Interviewer: The target is a nitroreductase from Bacteroidota, with this sequence: MKSFFFQLIICFTFLTSFAQDIILVEPQKTGGLPLMETLAKRETNRNFTQDTLTNQQLSNLLWAAVGINRPNGKRTAPTARNAQEIDLYVFMENGVYLYLPVSHTLKLVVPGDKRSVALKQEGFTDCPLVLLFVANYDKMEKFAESDREFYGAVDAGYISQNVYLFCASESLATCAIGMIYRHEIKELLKINGKPILAQIVGIKEL

The starting minibinder is: SMEEMRARSSKLHAELAELKAEAFEVIDELIELDEKGDGDNEEEMEEKEAELVKLMEQILEVMAEIMALVAALNQ

Here is the predicted structure of the unmutated complex.
């Protein structure tokens, strides 16, 4: 009796600890602030609450960052030679996900909270949402090796600025972070490429 | 359609959250019954244990349906 009761609780706790692939709700592709007003509000903001984004906010953010916005599969952010080489990883309390623009889904890559594995700066490991931009060199085979790092960095910058503008329009806090554990990230995610830049997103603390 | 599949996924995730919340309530009740420990509650504990098992089965079914839907979207 006591054994079965405890076994059930243990099994349930184990069951509910599994993170799953996420199908994002449909992004809202209209609204927000006018562009010039958004640019005027754009800022780095390192002050966030422990609140998470809503499912709708998360969907809109990821689409704005690097979503597909045309029938031909091109994205909101440009890339050199349309390589589309920047993979967007999403670190949350329950796992690390890869954003898949074609299906608008989050594919689970690593279960569990890995935010402290990615970020060197202690003040940011508690942010509910950490984005990571990774140049995938498998998508850059036609580039000279010396160009891959340069164009990867430039192309990640376009995505990062889309995030800054989205957050300014939606009154969210965001900060790009260059101090990241690149070797540890590569081992964690088993990637052929370069982790370029992280970016936190959270609810503003006012 | 894609829109219909996303709407279905949203409903499944909402259902999963509700099932998890219900299961946690049942667990809280089981903990309270165990802490009282007065033997007269064995039937009530058995009923709550069966309820928890049923909720866990429903959670597994919803999780499997979500996985199937994701696989369909990624083909």
């Amino acid at each position: 009796m006591k054994s079965f009761f405890f076994q059930l609780i243990i099994c349930f706790t184990f069951l509910t600890s599994f993170a799953q692939d996420i199908i994002l709700v449909e992004p809202q592709k209209t609204g927000g602030l006018p562009l010039m007003e958004t640019l005027a509000k754009r800022e780095t903001n390192r002050n966030f609450t422990q609140d998470t984004l809503t499912n709708q906010q998360l969907s809109n953010l990821l689409w704005a960052a690097v979503g597909i916005n045309r029938p031909n599969g091109k994205r909101t952010a440009p890339t050199a030679r349309n390589a589309q080489e920047i993979d967007l990883y999403v670190f949350m309390e329950n796992g690390v996900y890869l954003y898949l623009p074609v299906s608008h889904t989050l594919k689970l890559v690593v279960p569990g909270d890995k935010r402290s594995v990615a970020l060197k700066q202690e003040g940011f490991t508690d942010c509910p949402l950490v984005l990571l931009f990774v140049a995938n060199y498998d998508k850059m085979e036609k580039f000279a090796e010396s160009d891959r790092e340069f164009y990867g960095a430039v192309d990640a910058g376009y995505i990062s600025q889309n995030v800054y503008l989205f957050c300014a329009s939606e009154s969210l806090a965001t900060c790009a972070i260059g101090m990241i554990y690149r070797h540890e990230i590569k081992e964690l995610l088993k990637i052929n490429g370069k982790p370029i830049l992280a970016q936190i997103v959270g609810i503003k603390e006012l | 359609s894609m829109e219909e599949m996303r709407a279905r996924s949203s409903k499944l995730h909402a259902e999963l959250a509700e099932l998890k919340a219900e299961a946690f309530e049942v667990i809280d009740e089981l903990i309270e019954l165990d802490e009282k420990g007065d033997g007269d509650n064995e039937e009530e504990m058995e009923e709550k244990e069966a309820e928890l098992v049923k909720l866990m089965e429903q959670i597994l079914e919803v999780m499997a349906e979500i996985m199937a839907l994701v696989a369909a979207l990624n083909q």

Designer: Every structure and every effect on binding here is a computational prediction, not a measurement.

Interviewer: Take Glu42 to Arg with Glu49 to Arg, in the binder's second helix. Is that a gain in affinity?

Designer: Neither glutamate has known contacts, since the starting design has no reliable placement on the target. Predicted affinity falls. The variant is also unplaced, so contacts cannot explain why.

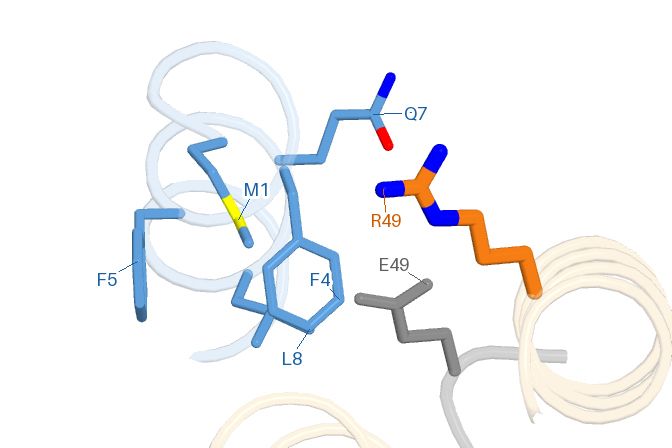
Glu49 to Arg near target Phe4, Phe5 and Leu8, with the old side chain gray, the new one orange and target residues blue. Throughout, dashed lines are the polar contacts of just the one model drawn; some don't hold up in repeat predictions, and the text doesn't count them.

Interviewer: Does Ile27 to Pro, in the first helix, hurt binding?

Designer: No, predicted binding is essentially unchanged. Proline usually disrupts helices, but with neither version docking convincingly, there may be little to lose.

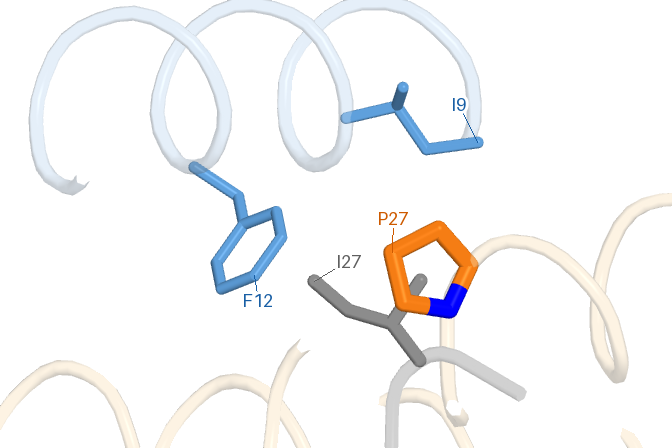
Ile27 to Pro, with target Ile9 and Phe12.

Interviewer: Is binding lower or higher after Glu49 to Tyr with Val70 to Ile, both in the second helix?

Designer: Lower, in the prediction. Both add hydrophobic bulk, but there is still no trustworthy pose to interpret.

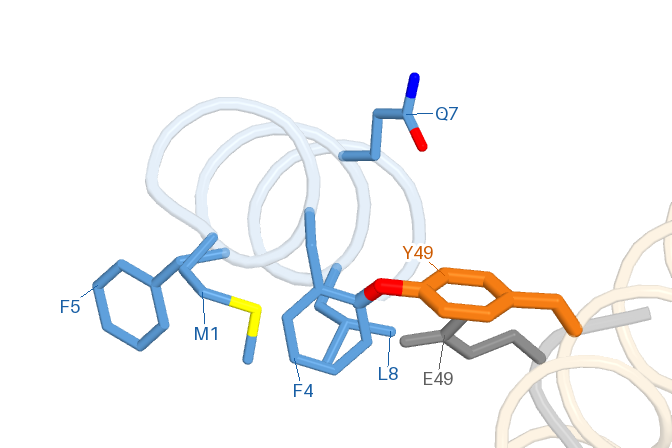
Glu49 to Tyr, with target Phe4, Phe5 and Leu8.

Interviewer: Can I order Glu18 to Ser, in the first helix, without losing binding?

Designer: Predicted binding holds steady. Removing this charge leaves the placement unresolved, and the starting design remains the current lead.

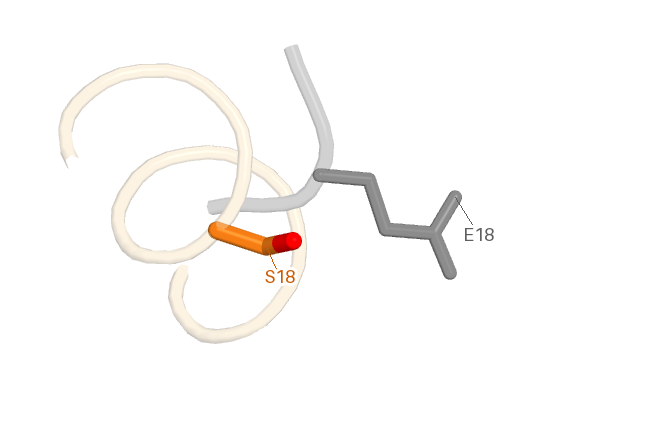
Glu18 to Ser, with no target residue close enough to draw.

Interviewer: Does Phe24 to Trp, in the same helix, gain affinity?

Designer: The phenylalanine has no defined partner. Predicted affinity improves, and this becomes the current lead. The binder now has a credible pose, with Trp24 against target Phe12. The larger ring probably offers more surface for aromatic packing.

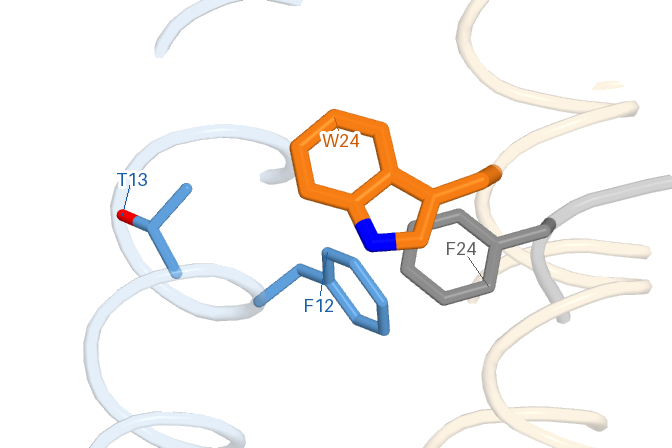
Phe24 to Trp, with target Phe12 and Thr13.

Interviewer: Next door, binder Ala23 rests against target Phe12. Does Ala23 to Gln hurt?

Designer: Yes, predicted binding drops sharply, and the pose becomes unreliable. A long polar side chain probably cannot fit where the helix approaches that ring so closely.

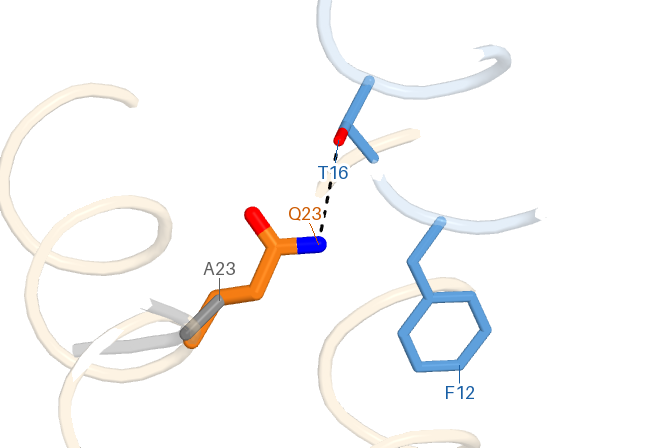
Ala23 to Gln, with target Phe12 and Thr16.

Interviewer: Asn74, near the binder's end, grazes target Ser103. Is binding lower or higher after Asn74 to His?

Designer: It is predicted to be higher, so the current lead takes His74. The histidine brushes target Leu100, Ser103 and Thr105. Its ring may cover more surface, though such light contacts are a thin explanation.

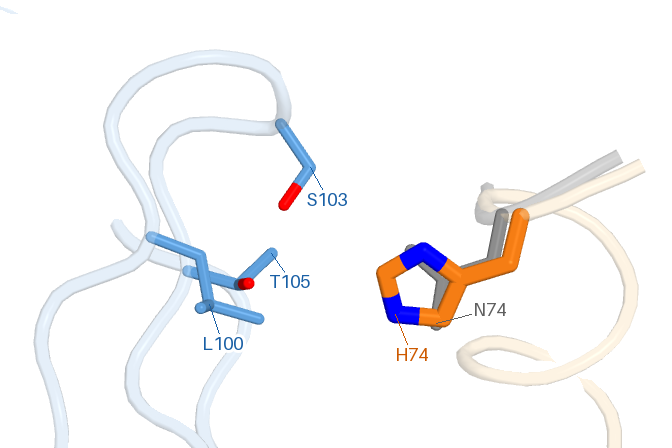
Asn74 to His, with target Leu100, Ser103 and Thr105.

Interviewer: Met63, in the second helix, lies against target Leu15 and Gln20. Can I safely order Met63 to Lys?

Designer: No, binding is expected to drop. Lysine keeps the Gln20 contact and hydrogen-bonds to it and to the backbone of target Leu15 and Phe18. However, the Leu15 packing goes, as does binder His13's bond to target Asp21. The new polar bonds probably fail to repay the lost hydrophobic contact.

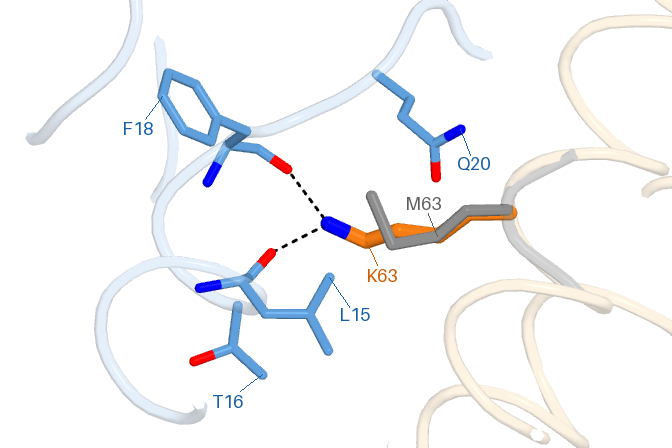
Met63 to Lys, with target Leu15, Phe18 and Gln20.

Interviewer: In that helix, Met45 contacts target Phe5, and Leu73 contacts target Ile23. Is Met45 to Ile with Leu73 to Ile a gain?

Designer: No, modelled affinity declines. Ile73 still meets Ile23, while Ile45 has no consistent partner. Methionine's reach may matter, but the two replacements are not separated.

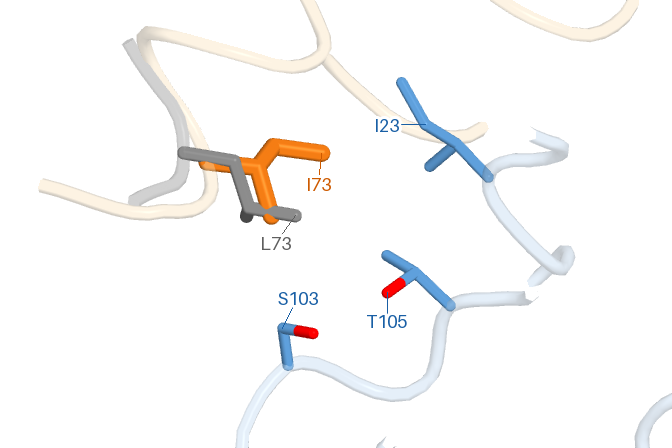
Leu73 to Ile, with target Ile23, Ser103 and Thr105.

Interviewer: Binder His13 hydrogen-bonds to the backbone of target Asp21 and touches Ile22. Does His13 to Asn hurt?

Designer: No, computed binding stays about the same, although asparagine keeps neither contact. They appear dispensable, and the current lead stands.

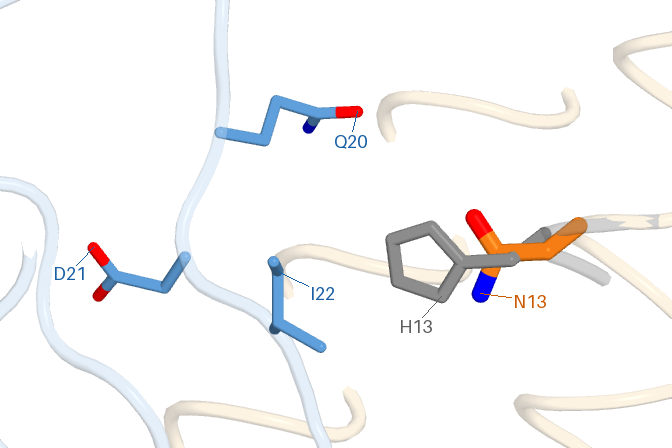
His13 to Asn, with target Gln20, Asp21 and Ile22.

Interviewer: Binder Leu69 sits against target Ile23. Is binding lower or higher after Leu69 to Gly?

Designer: Neither, as predicted, so Leu69 stays. Glycine only skims Ile23, but other binder residues, including Leu73, also cover it and may compensate.

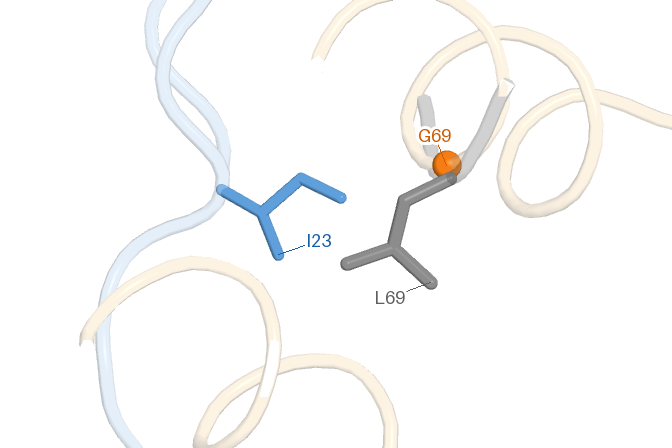
Leu69 to Gly, with target Ile23.

Interviewer: Binder Ser10 hydrogen-bonds to target Asn55, and Val53 packs against target Leu8. Can I order Ser10 to Thr with Val53 to Thr without worry?

Designer: No, predicted binding falls. Thr10 trades its bond for contact with target Val25, and Thr53 hardly reaches Leu8. Elsewhere, binder Met63 gains a backbone hydrogen bond to target Gln20, Leu73 meets target Thr105, and His13 loses its bond. The missing Asn55 bond or a polar group beside Leu8 could each be responsible.

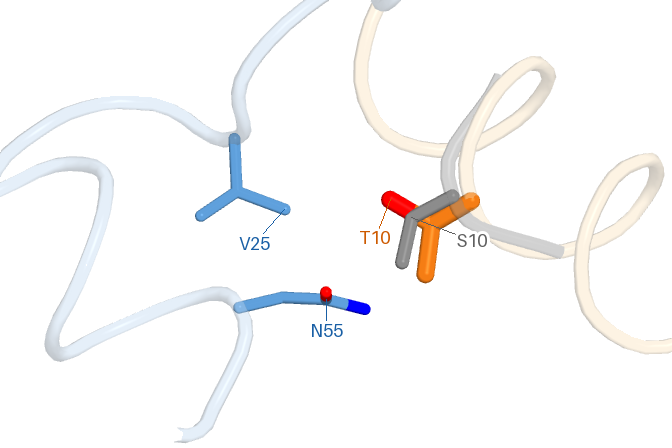
Ser10 to Thr, with target Val25 and Asn55.

Interviewer: Does Ala23 to Glu with Met63 to Val gain affinity? Those are the binder positions facing target Phe12 and Leu15, respectively.

Designer: No, predicted affinity falls steeply, and no dependable pose remains. Glutamate probably crowds Phe12, as glutamine seems to, though the shorter valine may contribute.

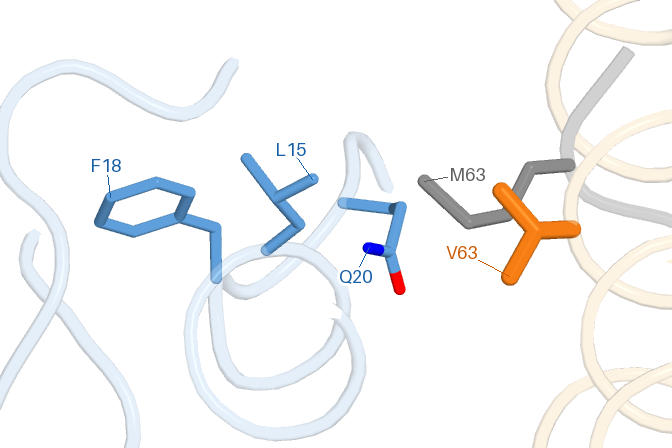
Met63 to Val, with target Leu15, Phe18 and Gln20.

Interviewer: Does Ala23 to Gly with Glu42 to Asp hurt? The alanine touches target Phe12, while the glutamate has no stable partner.

Designer: No, predicted binding improves greatly, and both enter the current lead. Gly23 only grazes Phe12, and Asp42 makes no lasting contact. But binder Leu52 now packs on Phe12, Trp24 reaches target Thr13, and Lys20 hydrogen-bonds to the backbone of target Thr16. Removing the methyl may let the helices settle closer, consistent with the larger replacements there, although neither change is isolated.

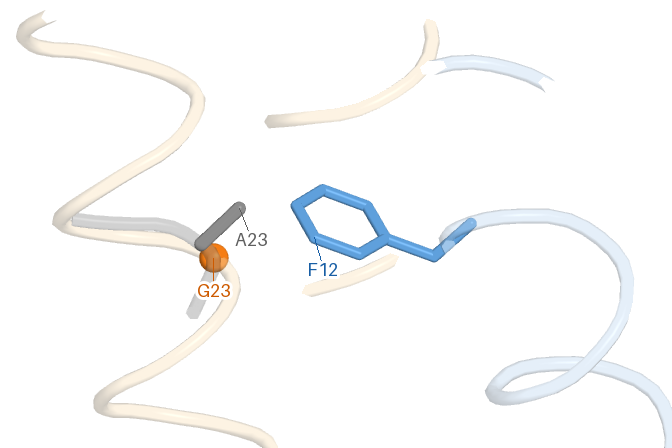
Ala23 to Gly, with target Phe12.

Interviewer: Is binding lower or higher after Ser9 to Asp, Leu30 to Gly, Val53 to Met and Met67 to Arg together?

Designer: Beforehand, Ser9 touches target Ile23, Leu30 target Phe5, and Val53 target Leu8, while Met67 has no regular partner. Predicted binding is higher, and all four are kept. Asp9 adds a hydrogen bond to Ile23's backbone, and Met53 spans target Phe4 and Leu8. Gly30 only brushes Phe5, as Arg67 does target Gln20. Binder Ile31 and Leu69 gain packing on target Ile9 and Ile23, respectively, while Asp34 leaves Phe5. The added bond and wider hydrophobic coverage may help, but no single replacement can claim the credit.

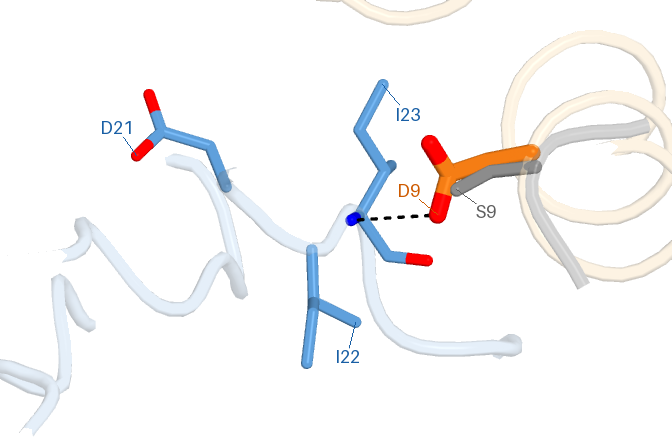
Ser9 to Asp, with target Asp21, Ile22 and Ile23.

Interviewer: Which design is best overall?

Designer: That variant, with a confidently modelled interface and far better predicted binding than the start: SMEEMRARDSKLHAELAELKAEGWEVIDEGIELDEKGDGDNDEEMEEKEAELMKLMEQILEVMAEIRALVAALHQ

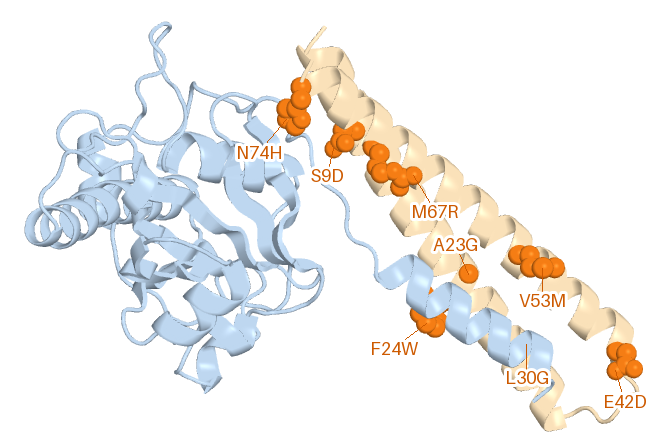
The final complex, with the target pale blue, the binder pale orange and side chains that differ from the start as orange spheres.

Interviewer: What does this target want from a binder?

Designer: The predictions favor hydrophobic cover for the target's N-terminal helix. Binder Trp24, Ile27, Leu52, Met56 and Ile59 surround target Phe12, with a very small residue at binder position 23. Long nonpolar side chains suit the flanks, where binder Met45 meets target Phe5, Met53 meets Phe4 and Leu8, and Met63 meets Leu15.

Farther along, binder Val70 and Leu73 cover target Ile23, and polar side chains supply hydrogen bonds. Binder Arg6 bonds to the backbone of target Leu24, Ser103 and His104 and forms a salt bridge with Glu26, though it is never varied. Binder Asp9 bonds to target Ile23's backbone, and Ser10 to target Asn55. At the opposite end, binder Asp34 and Asp42 engage target Lys2.

The predictions argue against long polar side chains at binder position 23, lysine at 63 and, less certainly, short branched replacements for the methionines at 45 and 63.